The target is bacterial macrophage migration inhibitory factor (MIF).

Target sequence: MPIANCFIKDKHVSQQELQELTERWAEQVNVDIKDICLTFIPNCMQGGQQYDVLVNLYLPSLWDQDNIKQIQKSLLNILKGFFGTEASEIFIMTSIIRSGHVVEDGEIVEW

Starting minibinder: QEYSEEQVRIAEALLAAAEALLRATKDPREREFYERLISFLKRILNKARYHRMFRQFEEGRRASQ

The two are predicted to dock like this:
């Protein structure tokens, strides 16, 4: 499943706000809310290039280039709207996870 | 390999039944059997879920283009 770990420089986000944002993203990308995970890690110190939001996005290897581009754009739009920040202040880096490189519900997941 | 919606529903029903039997069963050999069955069914259902999620994303993407 898509997992986005969002490192937030300087903003408090409640659990309710995070849940609602994740529901909006799930709706926008047409997936079940149970099939995505959005994690906020607040109050992050950053050295070098600064970002309001720095994202590590993880996708199963089922996702091809066109679908990777689209989910990245969807995530960018959701975060930009939520934080009220410029697109240039959001960095998204995507890693592709191979089949068998996930443990979920106590089981190795293959696709 | 993708599973049909009917195969998924059958696997889900079997998983629920196996989990209930594991909770009720004290015999170590029966418990081991149900644990192996549960593990097998979870692997099938996890694979099916990953393919379904990807298809749903694709369908939504194409519909918005």
């Amino acid at each position: 499943m898509p997992i986005a770990n969002c490192f937030i420089k300087d903003k408090h986000v409640s659990q309710q706000e995070l849940q609602e944002l994740t529901e909006r993203w799930a709706e926008q990308v047409n997936v079940d809310i149970k099939d995505i995970c959005l994690t906020f890690i607040p109050n992050c110190m950053q050295g070098g290039q600064q970002y309001d939001v720095l994202v590590n996005l993880y996708l199963p290897s089922l996702w091809d280039q066109d679908n990777i581009k689209q989910i990245q754009k969807s995530l960018l739009n959701i975060l930009k709207g939520f934080f009220g920040t410029e697109a240039s202040e959001i960095f998204i880096m995507t890693s592709i996870i191979r089949s068998g490189h996930v443990v979920e519900d106590g089981e190795i997941v293959e696709w | 390999q993708e599973y049909s919606e009917e195969q998924v529903r059958i696997a889900e029903a079997l998983l629920a039944a196996a989990e209930a039997l594991l909770r009720a069963t004290k015999d170590p050999r029966e418990r081991e059997f149900y644990e192996r069955l549960i593990s097998f069914l979870k692997r099938i259902l996890n694979k099916a879920r990953y393919h379904r999620m990807f298809r749903q994303f694709e369908e939504g993407r194409r519909a918005s283009q």

All structures and effects on binding described here were computed rather than measured, and they may be mistaken.

The first step changed the binder's arginine 49 to tryptophan, arginine 52 to tyrosine and glutamate 58 to aspartate. Both arginines had formed salt bridges with MIF's Asp35, Arg49 also reached its Glu104, and Glu58 hydrogen-bonded to its Asn67. Predicted engagement of the target waned, so the starting design remained the reference, the best design so far. Trp49 still touched Asp35 and Asp58 kept the hydrogen bond, but Tyr52 made no lasting contact. Removing positive charge beside an acidic patch was the likely cost.

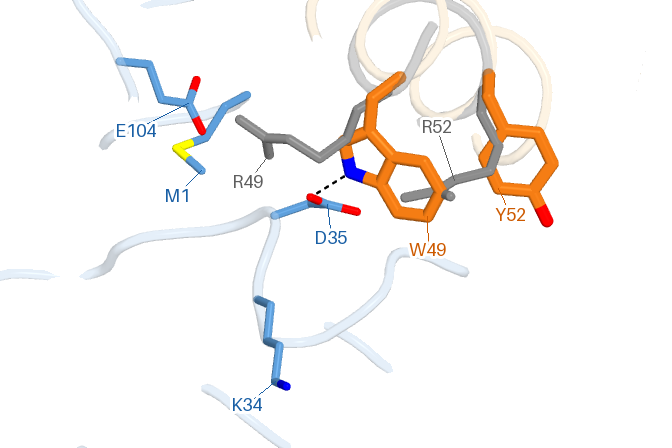
Arginine 49 to tryptophan and arginine 52 to tyrosine near MIF's Asp35 and Glu104, with old side chains gray, new ones orange and target residues blue. Each close-up shows one of several predicted models, with close polar atoms joined by dashes; the text follows the consensus of the predictions, so the two can differ.

Next came arginine 61 to histidine, late in the binder's second helix. Arg61 had hydrogen-bonded to MIF's Asn67 and rested against its Gln70. Applied to the reference, the mutation was predicted to be about binding-neutral and was not kept. His61 held on to Gln70, while the hydrogen bonds from binder positions 58 and 61 to Asn67 disappeared, suggesting that they contributed little.

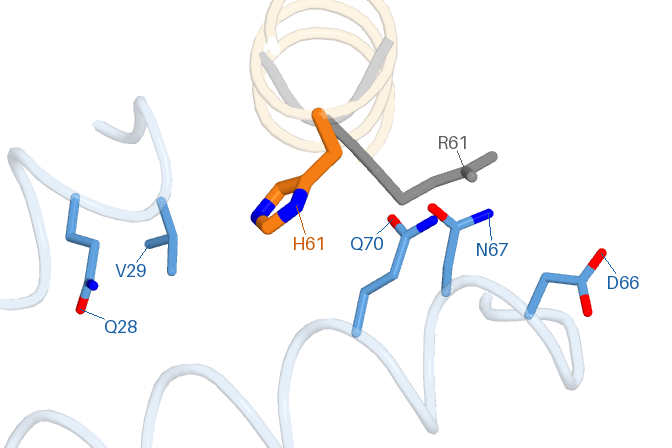
Arginine 61 to histidine beside MIF's Asn67 and Gln70.

The following step combined arginine 49 to glutamate, phenylalanine 54 to leucine and glutamate 58 to leucine. Arg49 had paired with MIF's Asp35 and Glu104, Phe54 lay against its Leu62, Trp63 and Asn67, and Glu58 bonded to that asparagine. When these mutations were modeled, the complex was greatly destabilized, and they were dropped. The variant could not be placed reliably on the target, so its contacts were unknown. Charge repulsion at position 49 was a plausible but unproven cause.

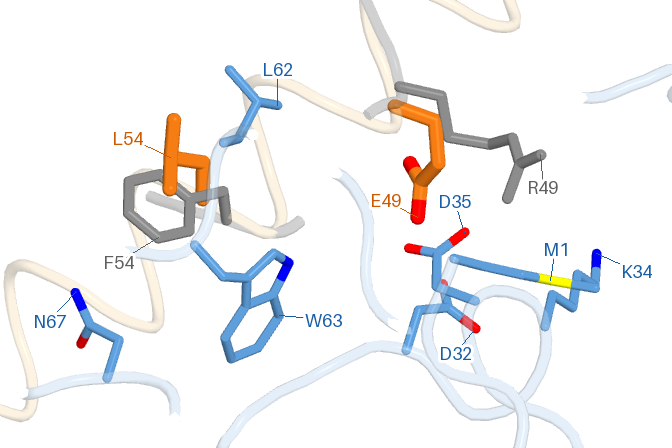
Phenylalanine 54 to leucine and arginine 49 to glutamate, overlaid on the reference pose near MIF's Asp35, Leu62 and Trp63.

Changing arginine 61 to methionine again replaced the binder side chain that met MIF's Asn67 and Gln70. The change was predicted to help binding, and this variant became the reference. Met61 stayed against Gln70 and also reached the target's Val29, while the binder's His51 gained contact with MIF's Trp111. A long, flexible, nonpolar side chain probably suited the valine better than a charged one.

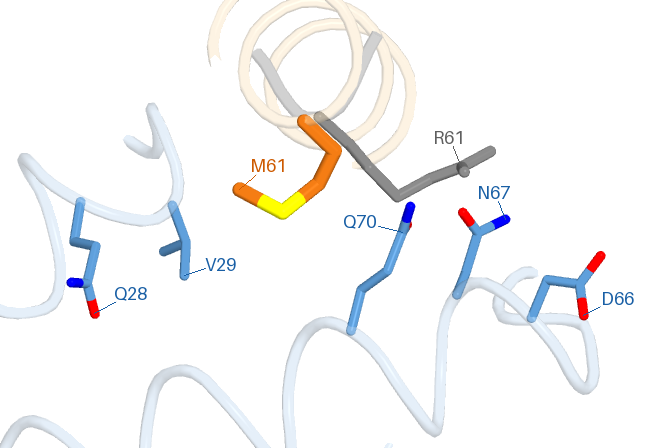
Arginine 61 to methionine near MIF's Val29, Asn67 and Gln70.

Lysine 47 to asparagine, phenylalanine 54 to isoleucine and methionine 61 to threonine were then tried together. Lys47 had lain along MIF's Glu110 and Trp111, Phe54 against its Leu62, Trp63 and Asn67, and Met61 against its Val29 and Gln70. Computed engagement of the target weakened, and the reference stood. Asn47 hydrogen-bonded to the Glu110 backbone, but the shorter side chains gave up Trp111, Leu62 and Val29, respectively. Any of these lost nonpolar contacts could have mattered.

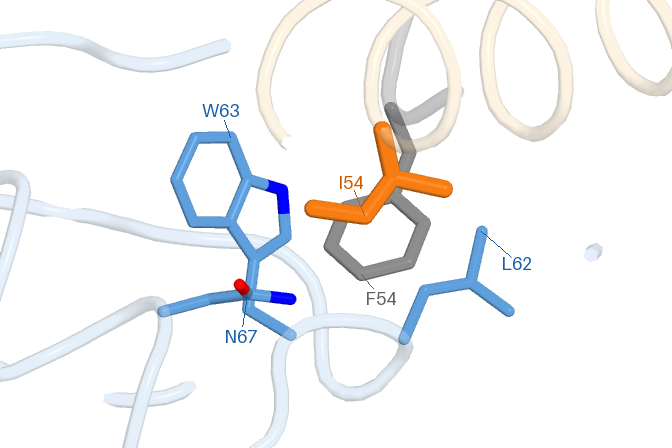
Phenylalanine 54 to isoleucine beside MIF's Leu62, Trp63 and Asn67.

Another step changed arginine 49 to valine, glutamate 59 to aspartate and glutamine 65 to isoleucine. In the reference, Arg49 bridged MIF's Asp35 and Glu104 and hydrogen-bonded to its Lys34 backbone, whereas Glu59 and Gln65 only grazed its Asn30 and Gln70. The set was predicted to disfavor binding strongly and was discarded. Val49 scarcely reached Asp35, Asp59 stayed marginal and Ile65 made no lasting contact. Losing the arginine's polar network seemed the likeliest explanation.

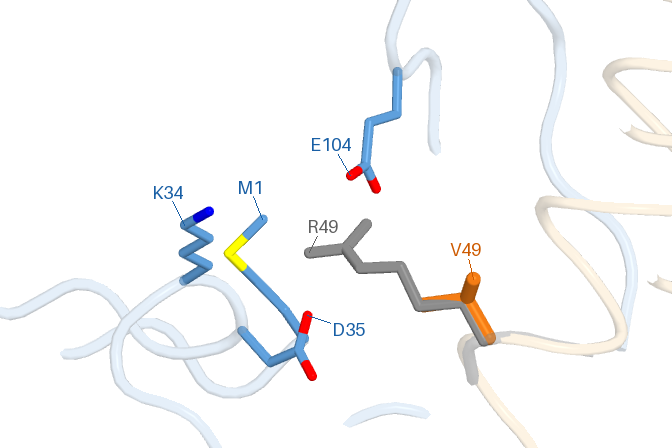
Arginine 49 to valine near MIF's Lys34, Asp35 and Glu104.

Methionine 61 to leucine altered the binder residue lying against MIF's Val29 and Gln70. When it was modeled, the complex was destabilized, so methionine stayed. Leu61 touched Gln70 but missed Val29. Being nonpolar was apparently not enough here, and methionine's longer, unbranched chain probably supplied the necessary reach.

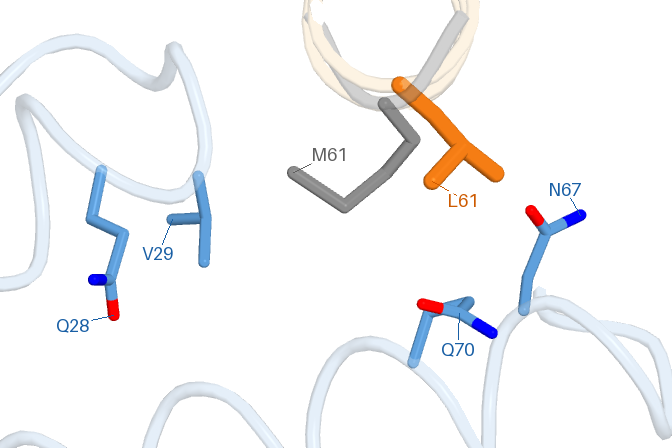
Methionine 61 to leucine near MIF's Val29 and Gln70.

The next step brought lysine 47 to glycine, phenylalanine 57 to tyrosine and glycine 60 to serine. Lys47 had covered MIF's Glu110 and Trp111, Phe57 sat among its Val29, Trp63, Asn67 and Ile71, and Gly60 brushed its Asn30. The combination was predicted to hurt binding badly and was rejected. Tyr57 kept those neighbors and added hydrogen bonds to the target's backbone, and Ser60 leaned on Asn30, but Gly47 lost Trp111. Glycine may also have loosened the helix, or the tyrosine hydroxyl may have crowded its site.

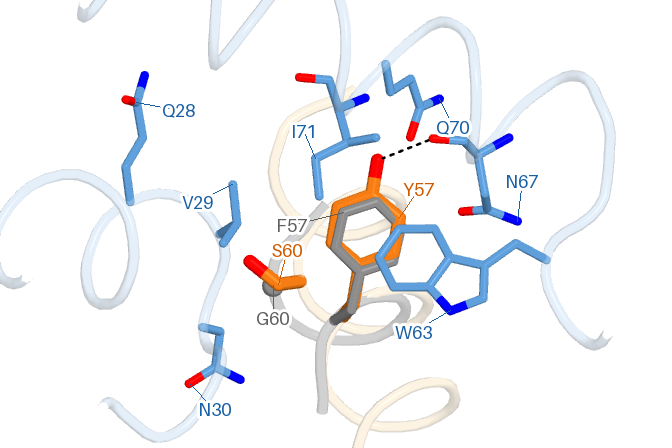
Phenylalanine 57 to tyrosine and glycine 60 to serine near MIF's Val29, Asn30, Trp63, Asn67 and Ile71.

Glycine 60 to lysine put a long side chain where the binder had only skimmed MIF's Asn30. Predicted engagement of the target declined, and glycine was retained. Lys60 settled against Asn30, but the binder's neighboring Met61 lost the target's Val29. The added bulk may have traded a useful nonpolar contact for a less valuable one.

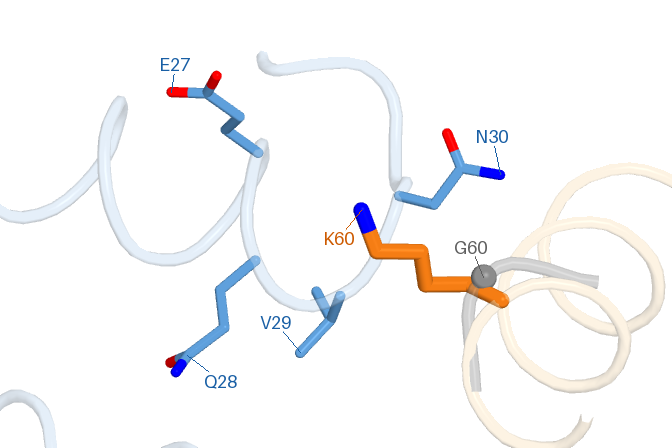
Glycine 60 to lysine beside MIF's Val29 and Asn30.

Arginine 49 to glutamate was then tested alone, reversing the binder charge that faced MIF's Asp35 and Glu104. Applied to the reference, it strongly disfavored predicted binding and was not adopted. Glu49 found a salt bridge with the target's Lys34 but sat close to its Asp32 and Asp35, and the binder's Tyr50 lost a hydrogen bond to MIF's Met1 backbone. One new ion pair apparently could not offset the lost bridges and the repulsion from an acidic neighborhood.

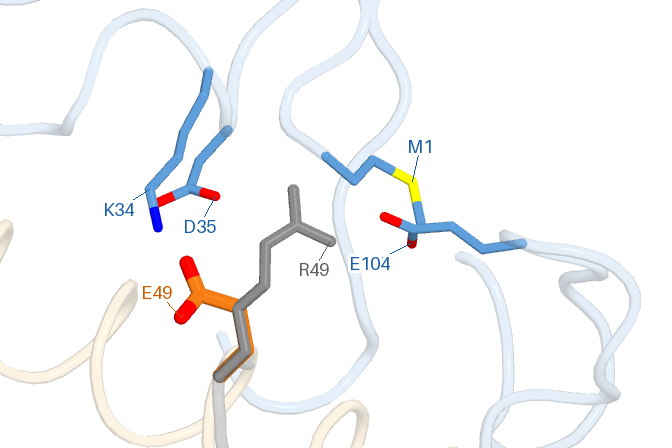
Arginine 49 to glutamate near MIF's Lys34, Asp35 and Glu104.

Glutamate 58 to lysine reversed another binder charge, on a residue now only lightly touching MIF's Asn67. When it was modeled, the complex was essentially unaffected, and the reference was unchanged. Lys58 made the same faint contact. Charge probably mattered little this far toward the edge of the interface.

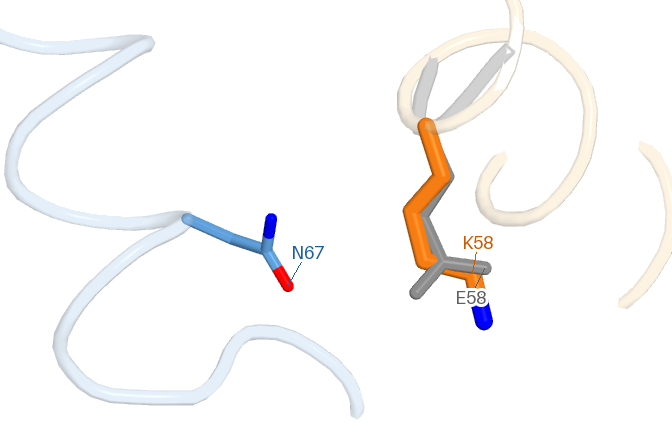
Glutamate 58 to lysine beside MIF's Asn67.

Asparagine 46 to arginine was combined with arginine 49 to tryptophan and glutamate 59 to glutamine. Asn46 had touched MIF's Val109, Arg49 held its Lys34, Asp35 and Glu104, and Glu59 grazed its Asn30. These changes were predicted to hurt binding and were set aside. Arg46 formed salt bridges with the target's Glu104 and Asp105, but Trp49 and Gln59 had no persistent partners. An arginine one helical turn away seemingly could not replace Arg49.

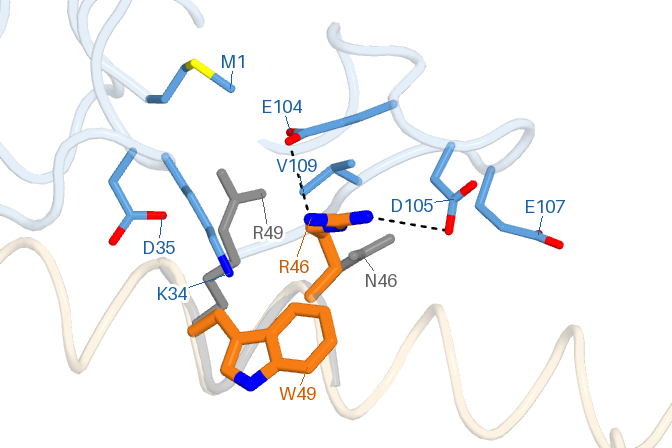
Asparagine 46 to arginine and arginine 49 to tryptophan near MIF's Asp35, Glu104, Asp105 and Val109.

Asparagine 46 to leucine placed a nonpolar side chain at the binder position touching MIF's Val109. Predicted engagement of the target intensified, making this variant the reference. Leu46 kept Val109 and spread onto the target's Glu104 and Glu107, and the binder's Arg43 drew against Glu107 too. Leucine probably covered the valine and the carbon stems of the glutamates better, and it also favors a helix more than asparagine does.

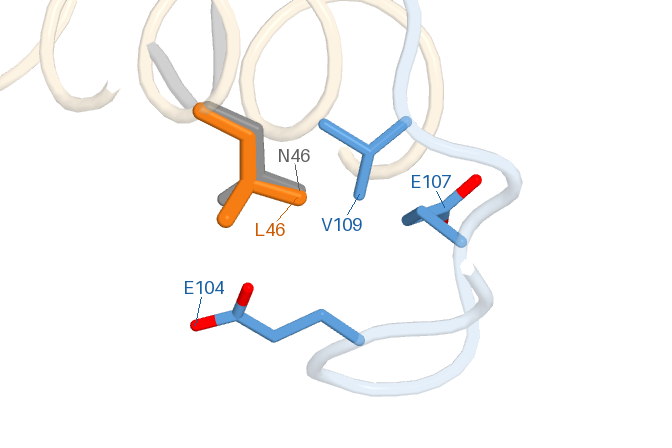
Asparagine 46 to leucine among MIF's Glu104, Glu107 and Val109.

Methionine 53 to isoleucine changed a binder residue surrounded by MIF's Met1, Pro2, Val31, Asp35 and Trp63. Applied to the reference, it was computed to be roughly binding-neutral and was not taken up at this step. Ile53 retained only Met1 and Asp35, while the binder's His51 and Phe57 picked up the target's Leu62 and Gln70, respectively. Those gains may have balanced the losses.

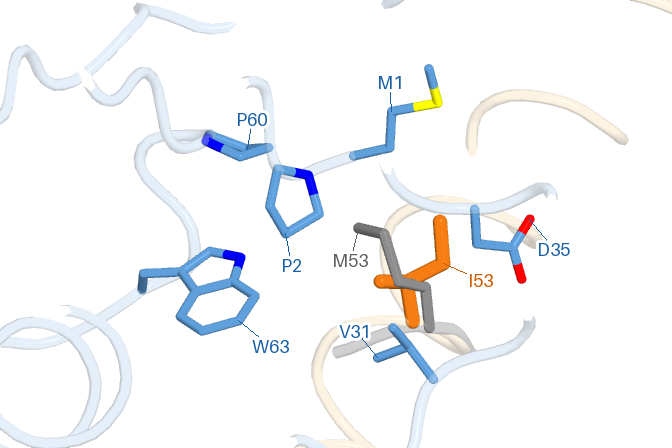
Methionine 53 to isoleucine near MIF's Met1, Pro2, Val31, Asp35 and Trp63.

Methionine 53 to isoleucine then returned alongside leucine 41 to glutamine and phenylalanine 54 to valine. Leu41 had no regular target partner, Met53 occupied the site by MIF's Met1, and Phe54 met its Leu62, Trp63 and Asn67. When the trio was modeled, the complex was stabilized, and all three entered the reference. Gln41 stayed clear of the target, Ile53 touched Met1 and Asp35, and Val54 kept only Trp63. The contacts did not explain the gain. Since Ile53 alone had been neutral, the other mutations or their combination presumably contributed.

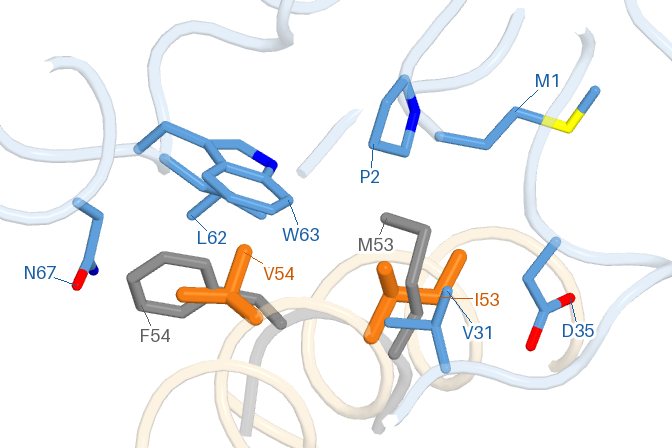
Methionine 53 to isoleucine and phenylalanine 54 to valine near MIF's Met1, Asp35, Leu62 and Trp63.

Leucine 46 to lysine introduced a positive charge where the binder lay over MIF's Glu104, Glu107 and Val109. The change was predicted to hurt binding, so leucine remained. Lys46 formed a salt bridge with the target's Asp105 but left Glu107, and the binder's Lys42 lost its packing against Asp105. Despite the acidic surroundings, nonpolar coverage seemed worth more here than another ion pair.

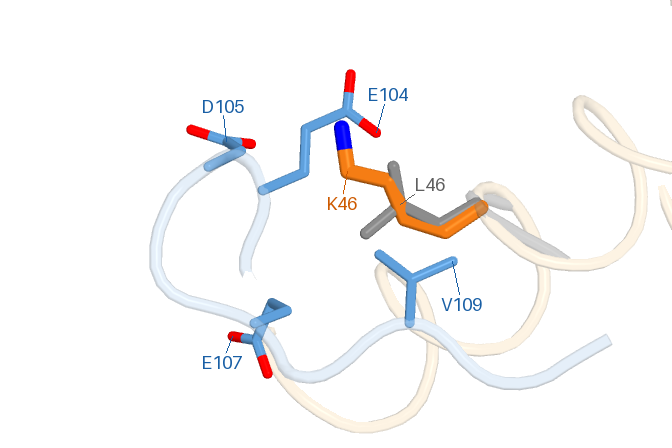
Leucine 46 to lysine near MIF's Glu104, Asp105, Glu107 and Val109.

Glutamine 41 to histidine concerned a binder position with no regular contact with MIF. Predicted engagement of the target persisted about unchanged, and glutamine was kept. His41 also stayed out of the interface, which probably explained the indifference.

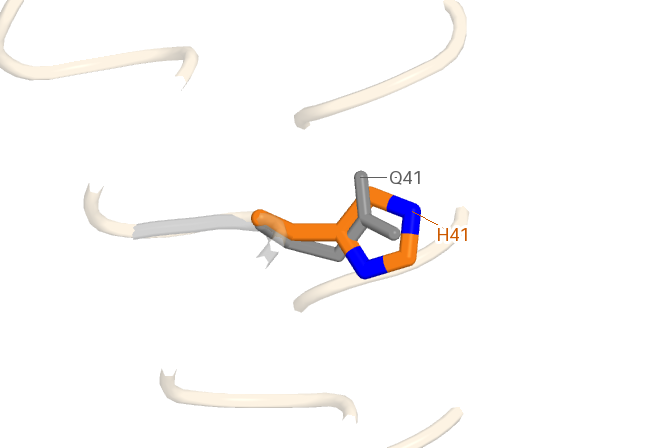
Glutamine 41 to histidine, with no target residue near enough to be drawn.

Glutamine 65 to threonine altered the binder's terminal residue, which had just brushed MIF's Gln70. Applied to the reference, it was predicted to be about binding-neutral and was not carried forward. Thr65 lost even that contact, suggesting that the tail contributed little.

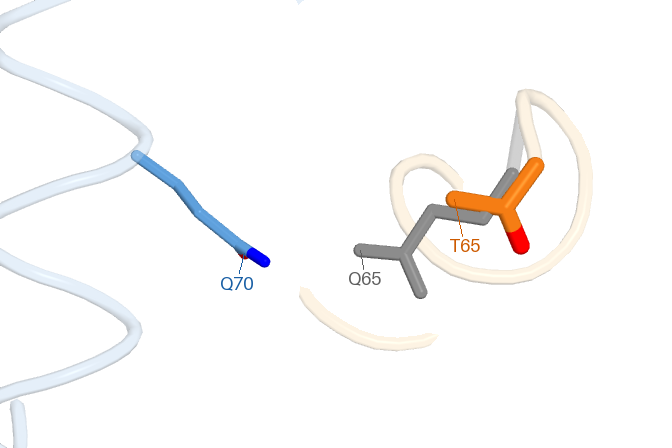
Glutamine 65 to threonine near MIF's Gln70.

A further step changed lysine 42 to histidine, arginine 43 to glutamine and arginine 52 to glutamate. Lys42 and Arg43 had formed salt bridges with MIF's Asp105 and Glu107, respectively, while Arg52 by now only grazed its Asp35. When these mutations were modeled, the complex was greatly destabilized, and the reference stood. His42 still touched Glu107, but both bridges vanished, and Gln43 and Glu52 made no lasting contact. Stripping positive charge from a helix facing an acidic surface was the likely cause.

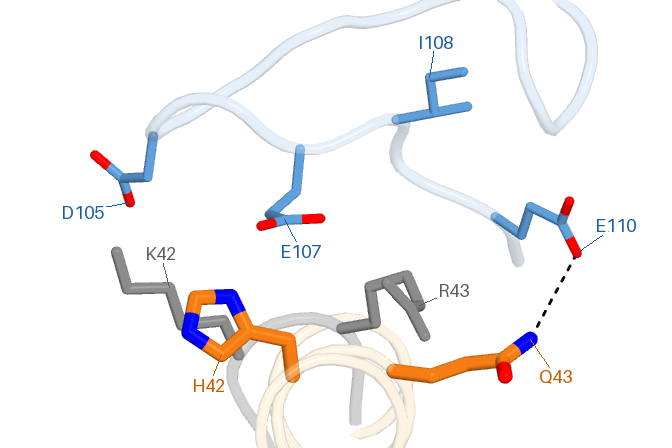
Lysine 42 to histidine and arginine 43 to glutamine near MIF's Asp105 and Glu107.

The best design overall carried leucine 41 to glutamine, asparagine 46 to leucine, methionine 53 to isoleucine, phenylalanine 54 to valine and arginine 61 to methionine. It was predicted to bind far better than the starting design, with a confidently modeled interface.

Final minibinder: QEYSEEQVRIAEALLAAAEALLRATKDPREREFYERLISFQKRILLKARYHRIVRQFEEGMRASQ

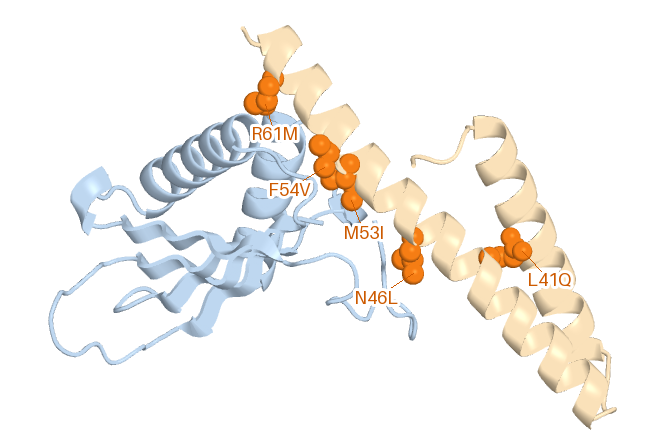
The whole final complex, with MIF pale blue, the binder pale orange and side chains that differ from the start as orange spheres.

The predictions favored a binder whose second helix offered MIF well-placed positive charges alongside nonpolar side chains. The clearest preference was for the binder's Arg49, bridging the target's Asp35 and Glu104, since every variant that replaced it fared worse. The binder's Lys42 and Arg43, facing MIF's Asp105 and Glu107, also appeared valuable, though they were only changed as part of a group.

Among the nonpolar positions, the predictions favored leucine at binder position 46, over MIF's Val109, and methionine at 61, long enough to reach its Val29. Position 53 accepted methionine or isoleucine, and valine served at 54 within the final combination. The binder's Lys47 and Tyr50 lay against the target's Trp111, and its Phe57 sat among MIF's Val29, Trp63 and Ile71, but none was tested alone. Binder positions 41, 58 and 65 tolerated the single mutations tried.

The predictions argued against an acidic or uncharged residue at binder position 49, lysine at 46 or 60, leucine at 61, and removing the positive charges that faced MIF's acidic loop. New salt bridges and hydrogen bonds did not improve predicted binding when they came at the expense of these established contacts.